The target is a phage tail assembly chaperone from Micrococcaceae.

Target sequence: MGFDPNEPEQRRQLRAAMKAADISLSELWLKYFGLSGDAGEYEVEAYLQGLLSLPPMQRDLLALAANELIDDLPRPRAPYSDDFDGGTESGSDGSAASEDGSGRQADADE

Starting minibinder sequence: SLREAQIDEMIRELRRAAREHGEPLTESLEEMLRRKLRAAASEEEFQRRLDQLWGAVESIKARN

Modelled complex:
């Protein structure tokens, strides 16, 4: 009850996550709506702008919506040698140049 | 059914609006929205949920 002193920081971090993951208001709200969020899209927009407060449960559902959208993003994966079963034509000796660690070598910092 | 036809129309228009504005919906989100619409406990709640989604269509179209 009363003002939640954590609400501004929760809003700020939600906005940062949306920006980092390129999530629009419409994407967020549609996911939130599907998760049974109670606020309308304009109310969520006003919340993100700092013009309207939302109850903790609704703010948490917005966070859940954002996090699920983030979790659904494809993640890059590097191939194993077996991922080329249908056409490993140069798998034999093409790596001679990389053996001195010159291949992207040194890039061990990554 | 009439509800299913309204759901289909809503999802089709939302998909089209999102695609035209560069943010196509995923199939999983579309399915989730269909499930949410089907789960409405009353005709009144169903219409309220439809109205909210039509508002989202208009919001998408108004961006830019």
């Amino acid at each position: 009850m009363g003002f939640d002193p954590n609400e501004p920081e929760q809003r700020r971090q939600l906005r940062a996550a949306m920006k980092a993951a390129d999530i629009s208001l419409s994407e967020l709200w549609l996911k939130y709506f599907g998760l049974s969020g109670d606020a309308g899209e304009y109310e969520v927009e006003a919340y993100l702008q700092g013009l309207l407060s939302l109850p903790p449960m609704q703010r948490d559902l917005l966070a859940l919506a954002a996090n699920e959208l983030i979790d659904d993003l494809p993640r890059p994966r590097a191939p194993y040698s077996d991922d080329f079963d249908g056409g490993t034509e140069s798998g034999s000796d093409g790596s001679a140049a990389s053996e001195d660690g010159s291949g992207r070598q040194a890039d061990a910092d990554e | 059914s009439l509800r299913e036809a309204q759901i289909d129309e809503m999802i089709r228009e939302l998909r089209r609006a999102a695609r035209e504005h560069g943010e196509p919906l995923t199939e999983s989100l579309e399915e989730m929205l269909r499930r949410k619409l089907r789960a409405a406990a009353s005709e009144e709640e169903f219409q309220r949920r439809l109205d909210q989604l039509w508002g989202a269509v208009e919001s998408i179209k108004a961006r830019n």

All structures here are modeled, and every effect on binding is a prediction drawn from them, not a measurement.

## Variant 1: Leu53 to Tyr

The mutation is Leu53 to Tyr, in binder helix 3. The starting design, which serves as the parent sequence, cannot be placed reliably on the target, so Leu53 has no assignable contacts. Following this mutation, the binder is predicted to bind more weakly. Its placement is still uncertain, leaving no structural explanation, and Leu53 stays.

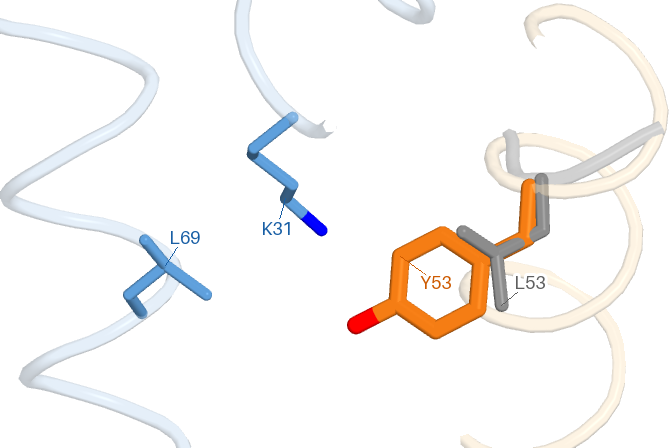
Binder Leu53 (gray) to Tyr (orange), with target Lys31 and Leu69 in blue and the parent overlaid on the variant's pose. Each close-up shows one of several predicted models, with close polar atoms joined by dashes; some don't hold up in repeat predictions, and the text doesn't count them.

## Variant 2: Arg49 to Tyr

Arg49 to Tyr changes another binder helix 3 residue with no assignable contacts. In terms of predicted binding, this is an improvement over the parent sequence. The binder now takes a defined position, with Tyr49 against target Phe33. An aromatic ring probably suits that nonpolar side chain better than a flexible, charged arginine does. This variant becomes the parent sequence.

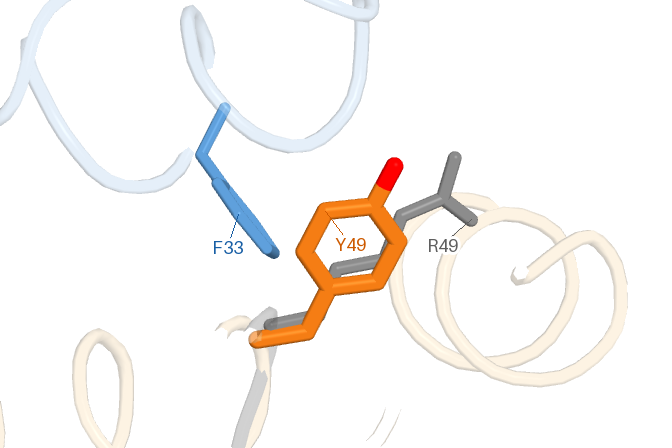
Binder Arg49 to Tyr, with target Phe33.

## Variant 3: Met32 to Arg

Met32, in binder helix 2, rests against target Gly34 and Leu35. For Met32 to Arg, the model reports essentially unaltered binding. Arg32 forms a salt bridge with target Glu68 but also lies near the positive charge of target Lys31, while binder Lys36 gains a hydrogen bond to the backbone of target Phe33. The gains plausibly cancel against repulsion and lost packing. Met32 stays.

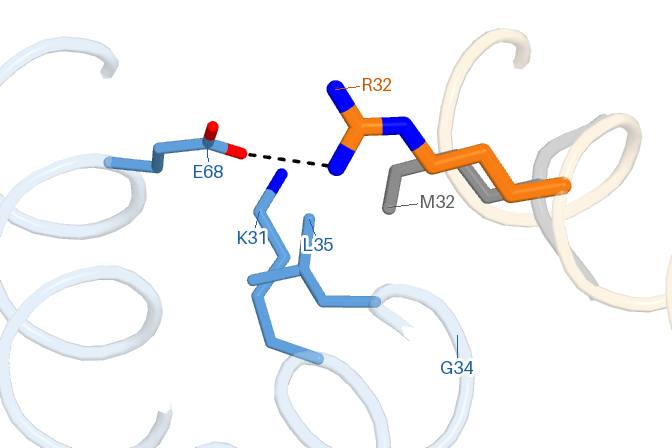
Binder Met32 to Arg, with target Lys31, Gly34, Leu35 and Glu68.

## Variant 4: Met32 to Lys

Met32 to Lys puts a different positive residue at the binder position that covers target Gly34 and Leu35. Adding this mutation is expected to make binding weaker. As with arginine, the side chain pairs with target Glu68 close to target Lys31, and binder Lys36 gains the same hydrogen bond. These contacts do not explain the difference, though lysine's more concentrated charge may be harder to accommodate beside another lysine. The mutation is dropped.

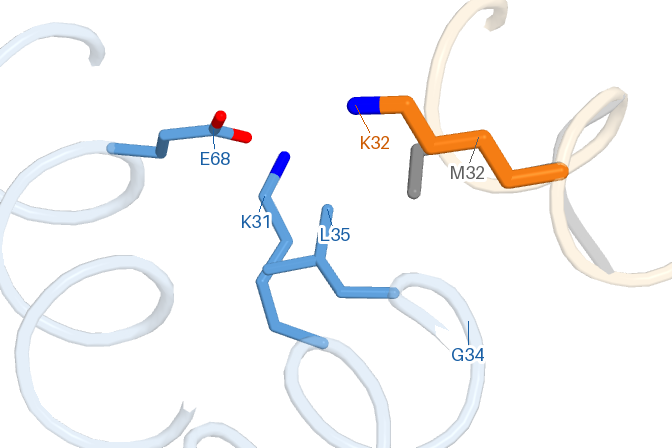
Binder Met32 to Lys, with target Lys31, Gly34, Leu35 and Glu68 and the parent overlaid on the variant's pose.

## Variant 5: Lys36 to Tyr

Lys36, in binder helix 2, lies against target Phe33. Following Lys36 to Tyr, the binder is predicted to bind much more weakly, and it no longer has a dependable position on the target. A rigid ring may not fit where a slender, flexible chain does, even beside an aromatic partner. The parent sequence is unchanged.

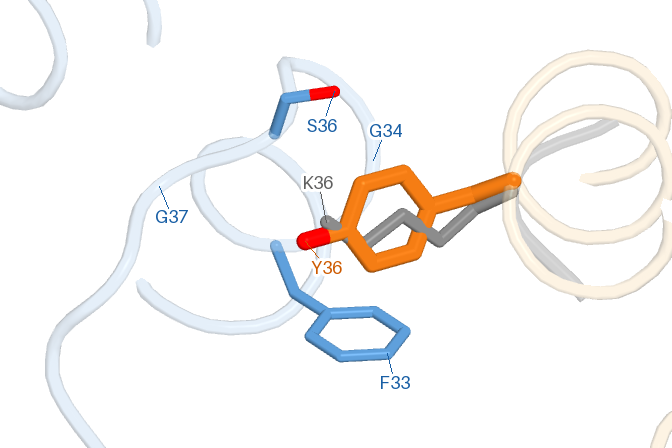
Binder Lys36 to Tyr, overlaid on the parent's pose, with target Phe33, Gly34, Ser36 and Gly37.

## Variant 6: Leu14 to Met, Tyr49 to Trp

This variant combines Leu14 to Met in binder helix 1 with Tyr49 to Trp in helix 3. The old residues touch target Leu30 and Phe33, respectively. In terms of predicted binding, the pair is neither a gain nor a loss. Both replacements keep those partners, although binder Met32 loses touch with target Leu35. The two sites may tolerate similar side chains, or opposing effects may cancel. Neither mutation is kept.

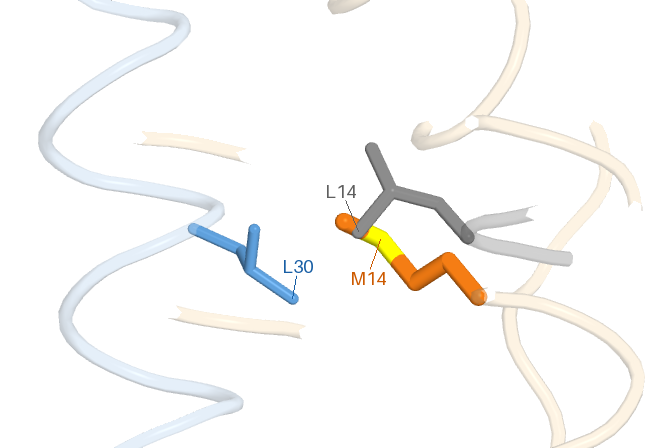
Binder Leu14 to Met, with target Leu30.

## Variant 7: Glu23 to Tyr, Leu33 to Ile

The mutations are Glu23 to Tyr, in the loop after binder helix 1, and Leu33 to Ile, in helix 2. Glu23 hydrogen-bonds to target Ser24 but sits near two target acids, Asp22 and Glu27, touching the latter. Binder Leu33 contacts target Phe33. The model reports improved binding for the pair.

Tyr23 hydrogen-bonds to the backbone of target Glu27 and lies against that residue and target Leu30. Ile33 reaches both target Leu30 and Phe33, and binder Lys36 gains a hydrogen bond to the Phe33 backbone. Relief of charge repulsion and fuller coverage of Leu30 are likely reasons, though neither mutation can be credited alone. Both enter the parent sequence.

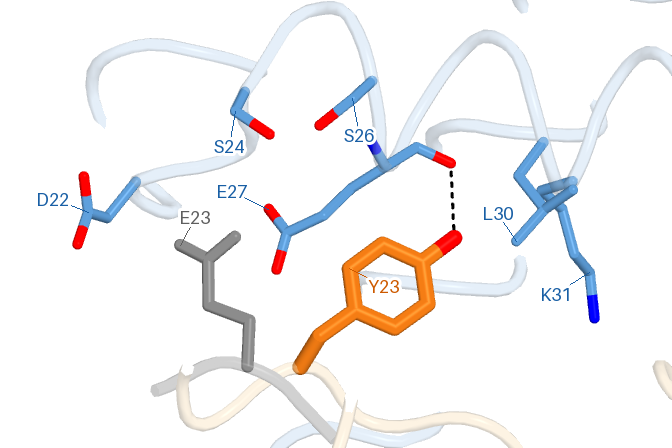
Binder Glu23 to Tyr, with target Asp22, Ser24, Glu27 and Leu30 among the residues shown.

## Variant 8: Leu53 to Glu

Binder Leu53 now sits against target Trp29 and Phe33. Adding Leu53 to Glu is expected to make binding far weaker. No reliable arrangement of the complex emerges, probably because burying a carboxylate against two aromatic rings strips away its water without supplying a countercharge. Leu53 stays.

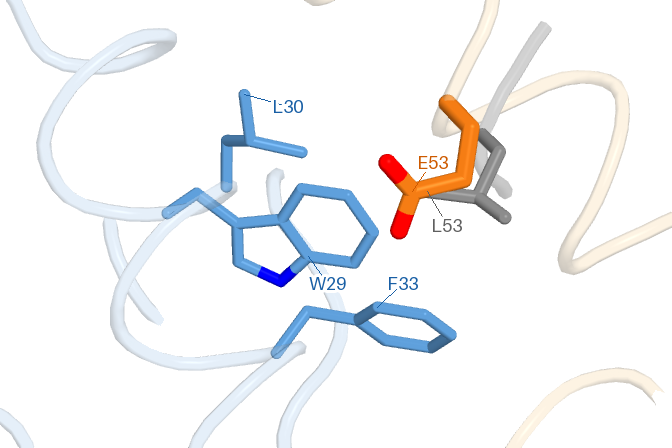
Binder Leu53 to Glu, with target Trp29, Leu30 and Phe33.

## Variant 9: Leu14 to Arg

Leu14 to Arg replaces the binder helix 1 residue that touches target Leu30. In terms of predicted binding, this is a large step backward from the parent sequence. The binder's placement becomes uncertain. Since methionine keeps the contact in variant 6, the likely problem is a long, charged side chain in a nonpolar site. The mutation is dropped.

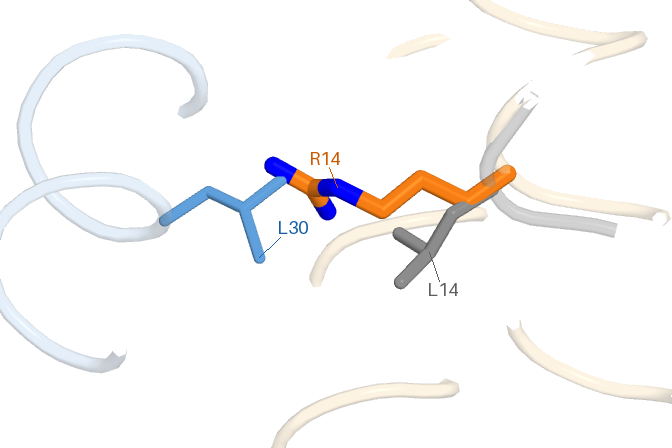
Binder Leu14 to Arg, overlaid on the parent's pose, with target Leu30.

## Variant 10: Tyr23 to Asp, Ile33 to Val

This variant carries Tyr23 to Asp and Ile33 to Val. Binder Tyr23 contacts target Glu27 and Leu30, and binder Ile33 contacts target Leu30 and Phe33. The model reports impaired binding.

Asp23 hydrogen-bonds to target Ser24 but returns a negative charge to the vicinity of Glu27, and the shorter Val33 only grazes its partners. Binder Lys36 trades its hydrogen bond to the Phe33 backbone for one to target Ser36. Repulsion and looser packing probably outweigh the gains elsewhere, which include a salt bridge from binder Arg63 to target Glu41. Neither mutation is kept.

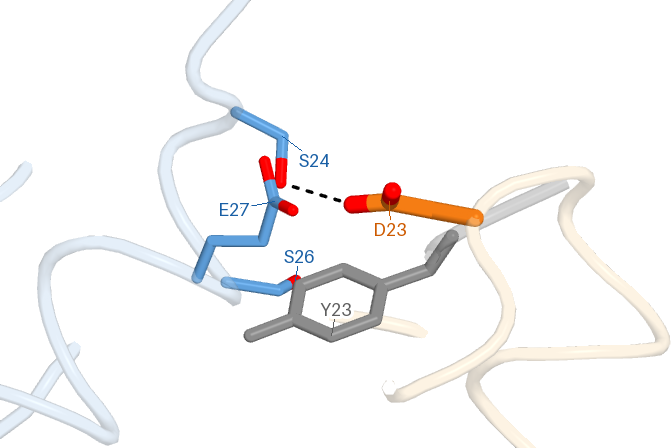
Binder Tyr23 to Asp, with target Ser24, Ser26 and Glu27 and the parent overlaid on the variant's pose.

## Variant 11: Met32 to Tyr

Met32 to Tyr places a ring at the binder position facing target Gly34 and Leu35. Following this mutation, the binder is predicted to bind much more weakly, and it cannot be positioned with confidence. Glycine lets a neighboring helix come close, so there may be room for a flexible chain such as methionine or arginine but not for a broad ring. Met32 stays.

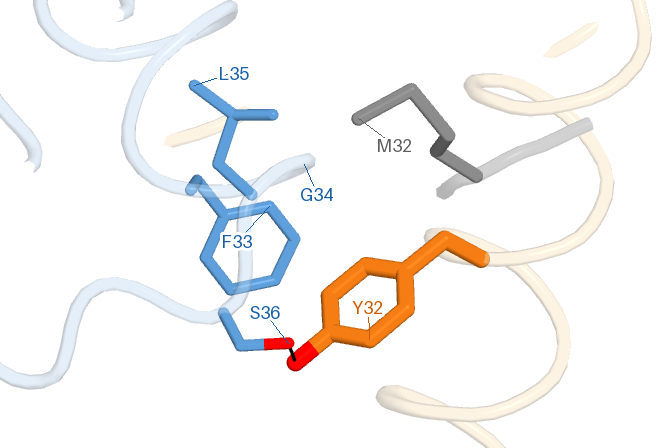
Binder Met32 to Tyr, with target Phe33, Gly34, Leu35 and Ser36.

## Variant 12: Leu29 to Ile

Leu29, in binder helix 2, leans on target Lys31. In terms of predicted binding, Leu29 to Ile is a major setback, leaving no trustworthy model of the complex. The two residues are isomers, so shape is the likely cause: isoleucine branches next to the backbone and may not fit the same space. The parent sequence keeps Leu29.

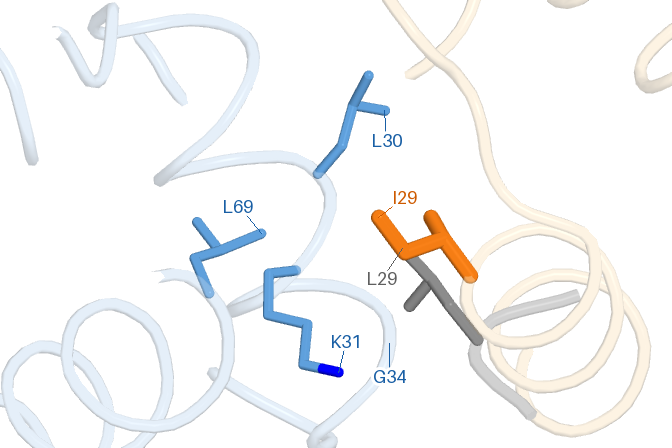
Binder Leu29 to Ile, with target Leu30, Lys31, Gly34 and Leu69.

## Variant 13: Met32 to Ser, Lys36 to Ala

Met32 to Ser and Lys36 to Ala shorten two side chains on binder helix 2. Met32 covers target Gly34 and Leu35. Lys36 touches target Phe33 and Ser36 and hydrogen-bonds to the target backbone at Phe33 and Gly37. The modeled result is impaired binding.

Ser32 retains only Gly34, and Ala36 touches Phe33 without the hydrogen bonds. Binder Ser59 also loses its bond to target Glu41, while binder Arg63 gains one to the backbone of target Asp22. Reduced reach at either mutated site could account for the result, and both mutations are dropped.

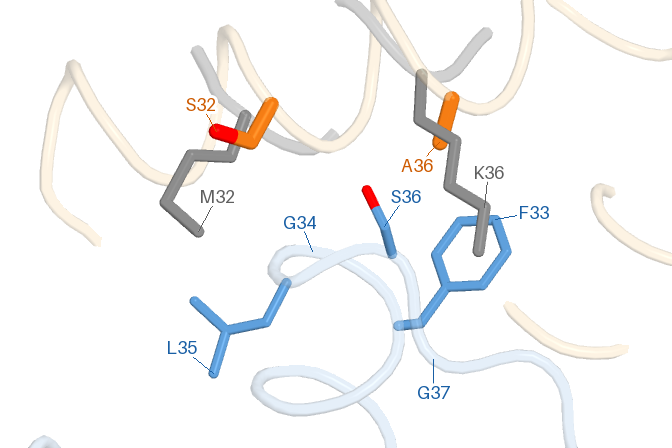
Binder Met32 to Ser and Lys36 to Ala, with target Phe33 through Gly37.

## Variant 14: Met32 to Leu, Leu53 to Ile

Met32 to Leu alters the binder's contact with target Gly34 and Leu35, and Leu53 to Ile alters its contact with target Trp29 and Phe33. Adding both is expected to weaken binding.

Leu32 reaches only Gly34, while Ile53 keeps its partners and adds target Leu30. The binder shifts, bringing its Tyr23 and Pro24 onto target Leu69 and Pro24 onto target Asp72, and breaking the bond between binder Ser59 and target Glu41. Altered side-chain shapes may seat the helices less well despite the new contacts. Neither mutation is kept.

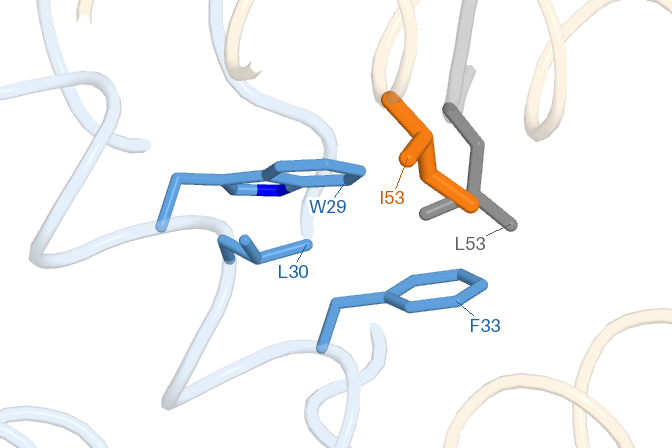
Binder Leu53 to Ile, with target Trp29, Leu30 and Phe33.

## Variant 15: Lys36 to Asn, Ala56 to Phe

Here Lys36 to Asn accompanies Ala56 to Phe. Binder Lys36 bonds to the target backbone at Phe33 and Gly37, and Ala56, in binder helix 3, touches target Trp29. Following these mutations, the binder is predicted to bind about as strongly as before.

Asn36 keeps the Phe33 bond and bonds to target Ser36 in place of Gly37. Phe56 spreads across target Ser26, Trp29 and Leu30. New hydrogen bonds reach the target backbone at Ser26 and Asp38, but binder Leu14 loses target Leu30. Gains and losses seem to balance, and the parent sequence stands.

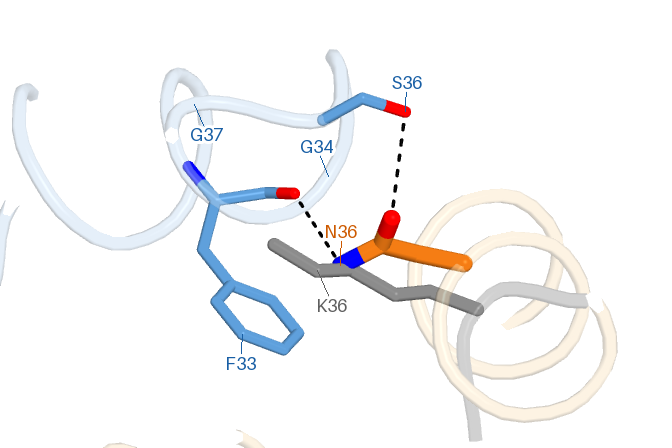
Binder Lys36 to Asn, with target Phe33, Gly34, Ser36 and Gly37.

## Variant 16: Tyr23 to His, Leu29 to Ala

The binder mutations are Tyr23 to His and Leu29 to Ala. Tyr23 lies against target Glu27 and Leu30, and Leu29 against target Lys31. Adding the pair is expected to make binding much weaker. His23 touches and hydrogen-bonds to Glu27 but misses Leu30, and Ala29 makes no consistent contact with the target. Lost nonpolar packing is the likely cause, with each mutation's share unknown. Both are dropped.

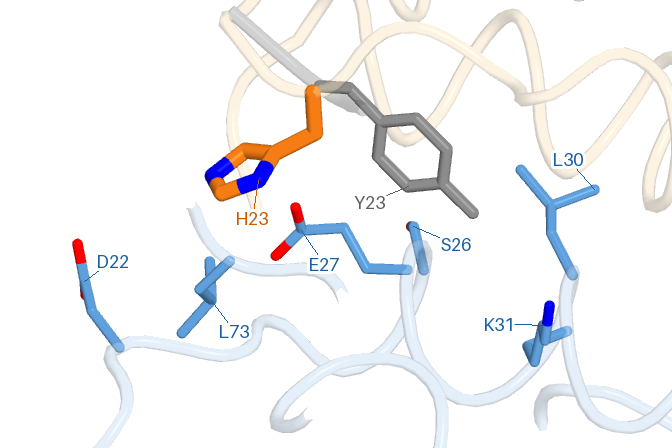
Binder Tyr23 to His, with target Glu27, Leu30 and Lys31 among the residues shown.

## Variant 17: Lys36 to Arg

Binder Lys36 touches target Phe33 and Ser36 and bonds to the target backbone at Phe33 and Gly37. Following Lys36 to Arg, the binder is predicted to bind much more strongly. Arg36 has the same partners, so the contacts alone do not explain the size of the gain. Its flat guanidinium group, with several hydrogen-bond donors, may meet the backbone carbonyls with better geometry. Arg36 joins the parent sequence.

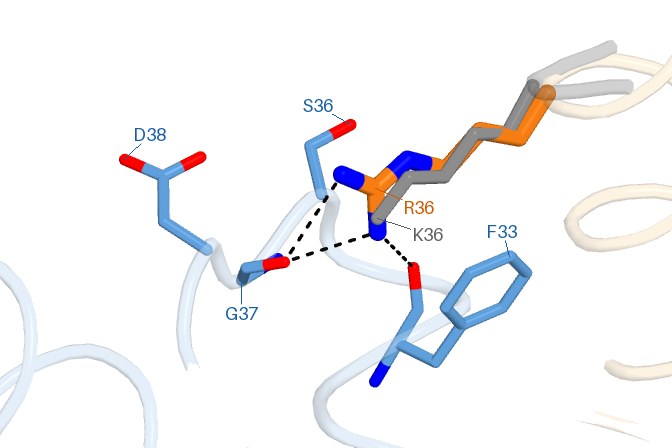
Binder Lys36 to Arg, with target Phe33, Ser36, Gly37 and Asp38.

## Variant 18: Ala56 to Phe

In the new parent sequence, binder Ala56 touches target Trp29 and Leu30. In terms of predicted binding, Ala56 to Phe alone is neither a gain nor a loss. Phe56 adds target Ser26, as do binder Ile60 and Arg63, and binder Arg36 bonds to the backbone of target Ser36. However, binder Leu14 loses Leu30 and binder Tyr23 loses target Glu27. The ring appears to trade one set of contacts for another, and Ala56 stays.

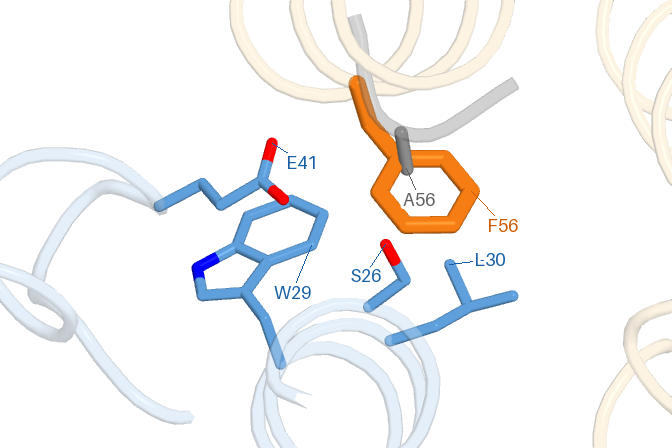
Binder Ala56 to Phe, with target Ser26, Trp29, Leu30 and Glu41.

## Variant 19: Met32 to Arg

Met32 to Arg returns in the current parent sequence, where binder Met32 still rests on target Gly34 and Leu35. The model reports essentially unaltered binding. Arg32 keeps Gly34 and forms a salt bridge with target Glu68, but nearby target Lys31 and the loss of Leu35 probably offset the benefit. The mutation is not kept.

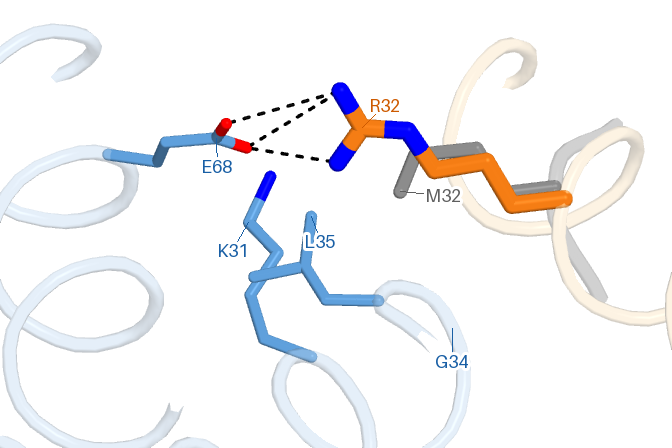
Binder Met32 to Arg, with target Lys31, Gly34, Leu35 and Glu68.

## Resulting design

The best design overall is variant 17, which carries Glu23 to Tyr, Leu33 to Ile, Lys36 to Arg and Arg49 to Tyr. It is predicted to bind far better than the starting design, with a confidently modeled interface.

Final sequence: SLREAQIDEMIRELRRAAREHGYPLTESLEEMIRRRLRAAASEEEFQRYLDQLWGAVESIKARN

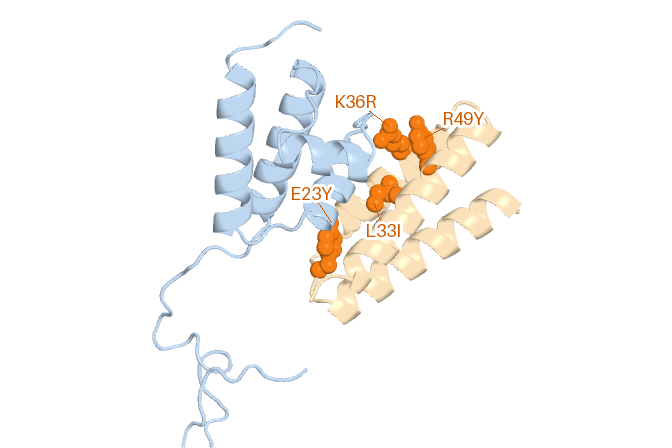
The final complex, with the target in pale blue, the binder in pale orange and side chains that differ from the start as orange spheres.

## What the target wants from a binder

The predictions favor nonpolar coverage of target Trp29, Leu30 and Phe33. The binder supplies it with an aromatic residue at 49 and aliphatic residues at 14, 29, 33 and 53, while alanine is enough at 56. They also favor tyrosine over an acid at binder position 23, beside target Glu27, although that position only changes alongside another.

At binder position 36, arginine is the preferred hydrogen-bond donor to the target backbone at Phe33 and Gly37. Position 32 suits methionine against target Gly34 and Leu35, with arginine its only equal among the replacements tried. Binder Ser59 and Arg63 add polar contacts to target Glu41 and Asp22, respectively, but their value is untested.

The predictions argue against charge at binder positions 14 and 53, tyrosine at 32 and 36, lysine at 32 and isoleucine at 29. Paired mutations that both shrink interface side chains also fare poorly. An added salt bridge or a larger ring brings no predicted gain here when it costs existing contacts.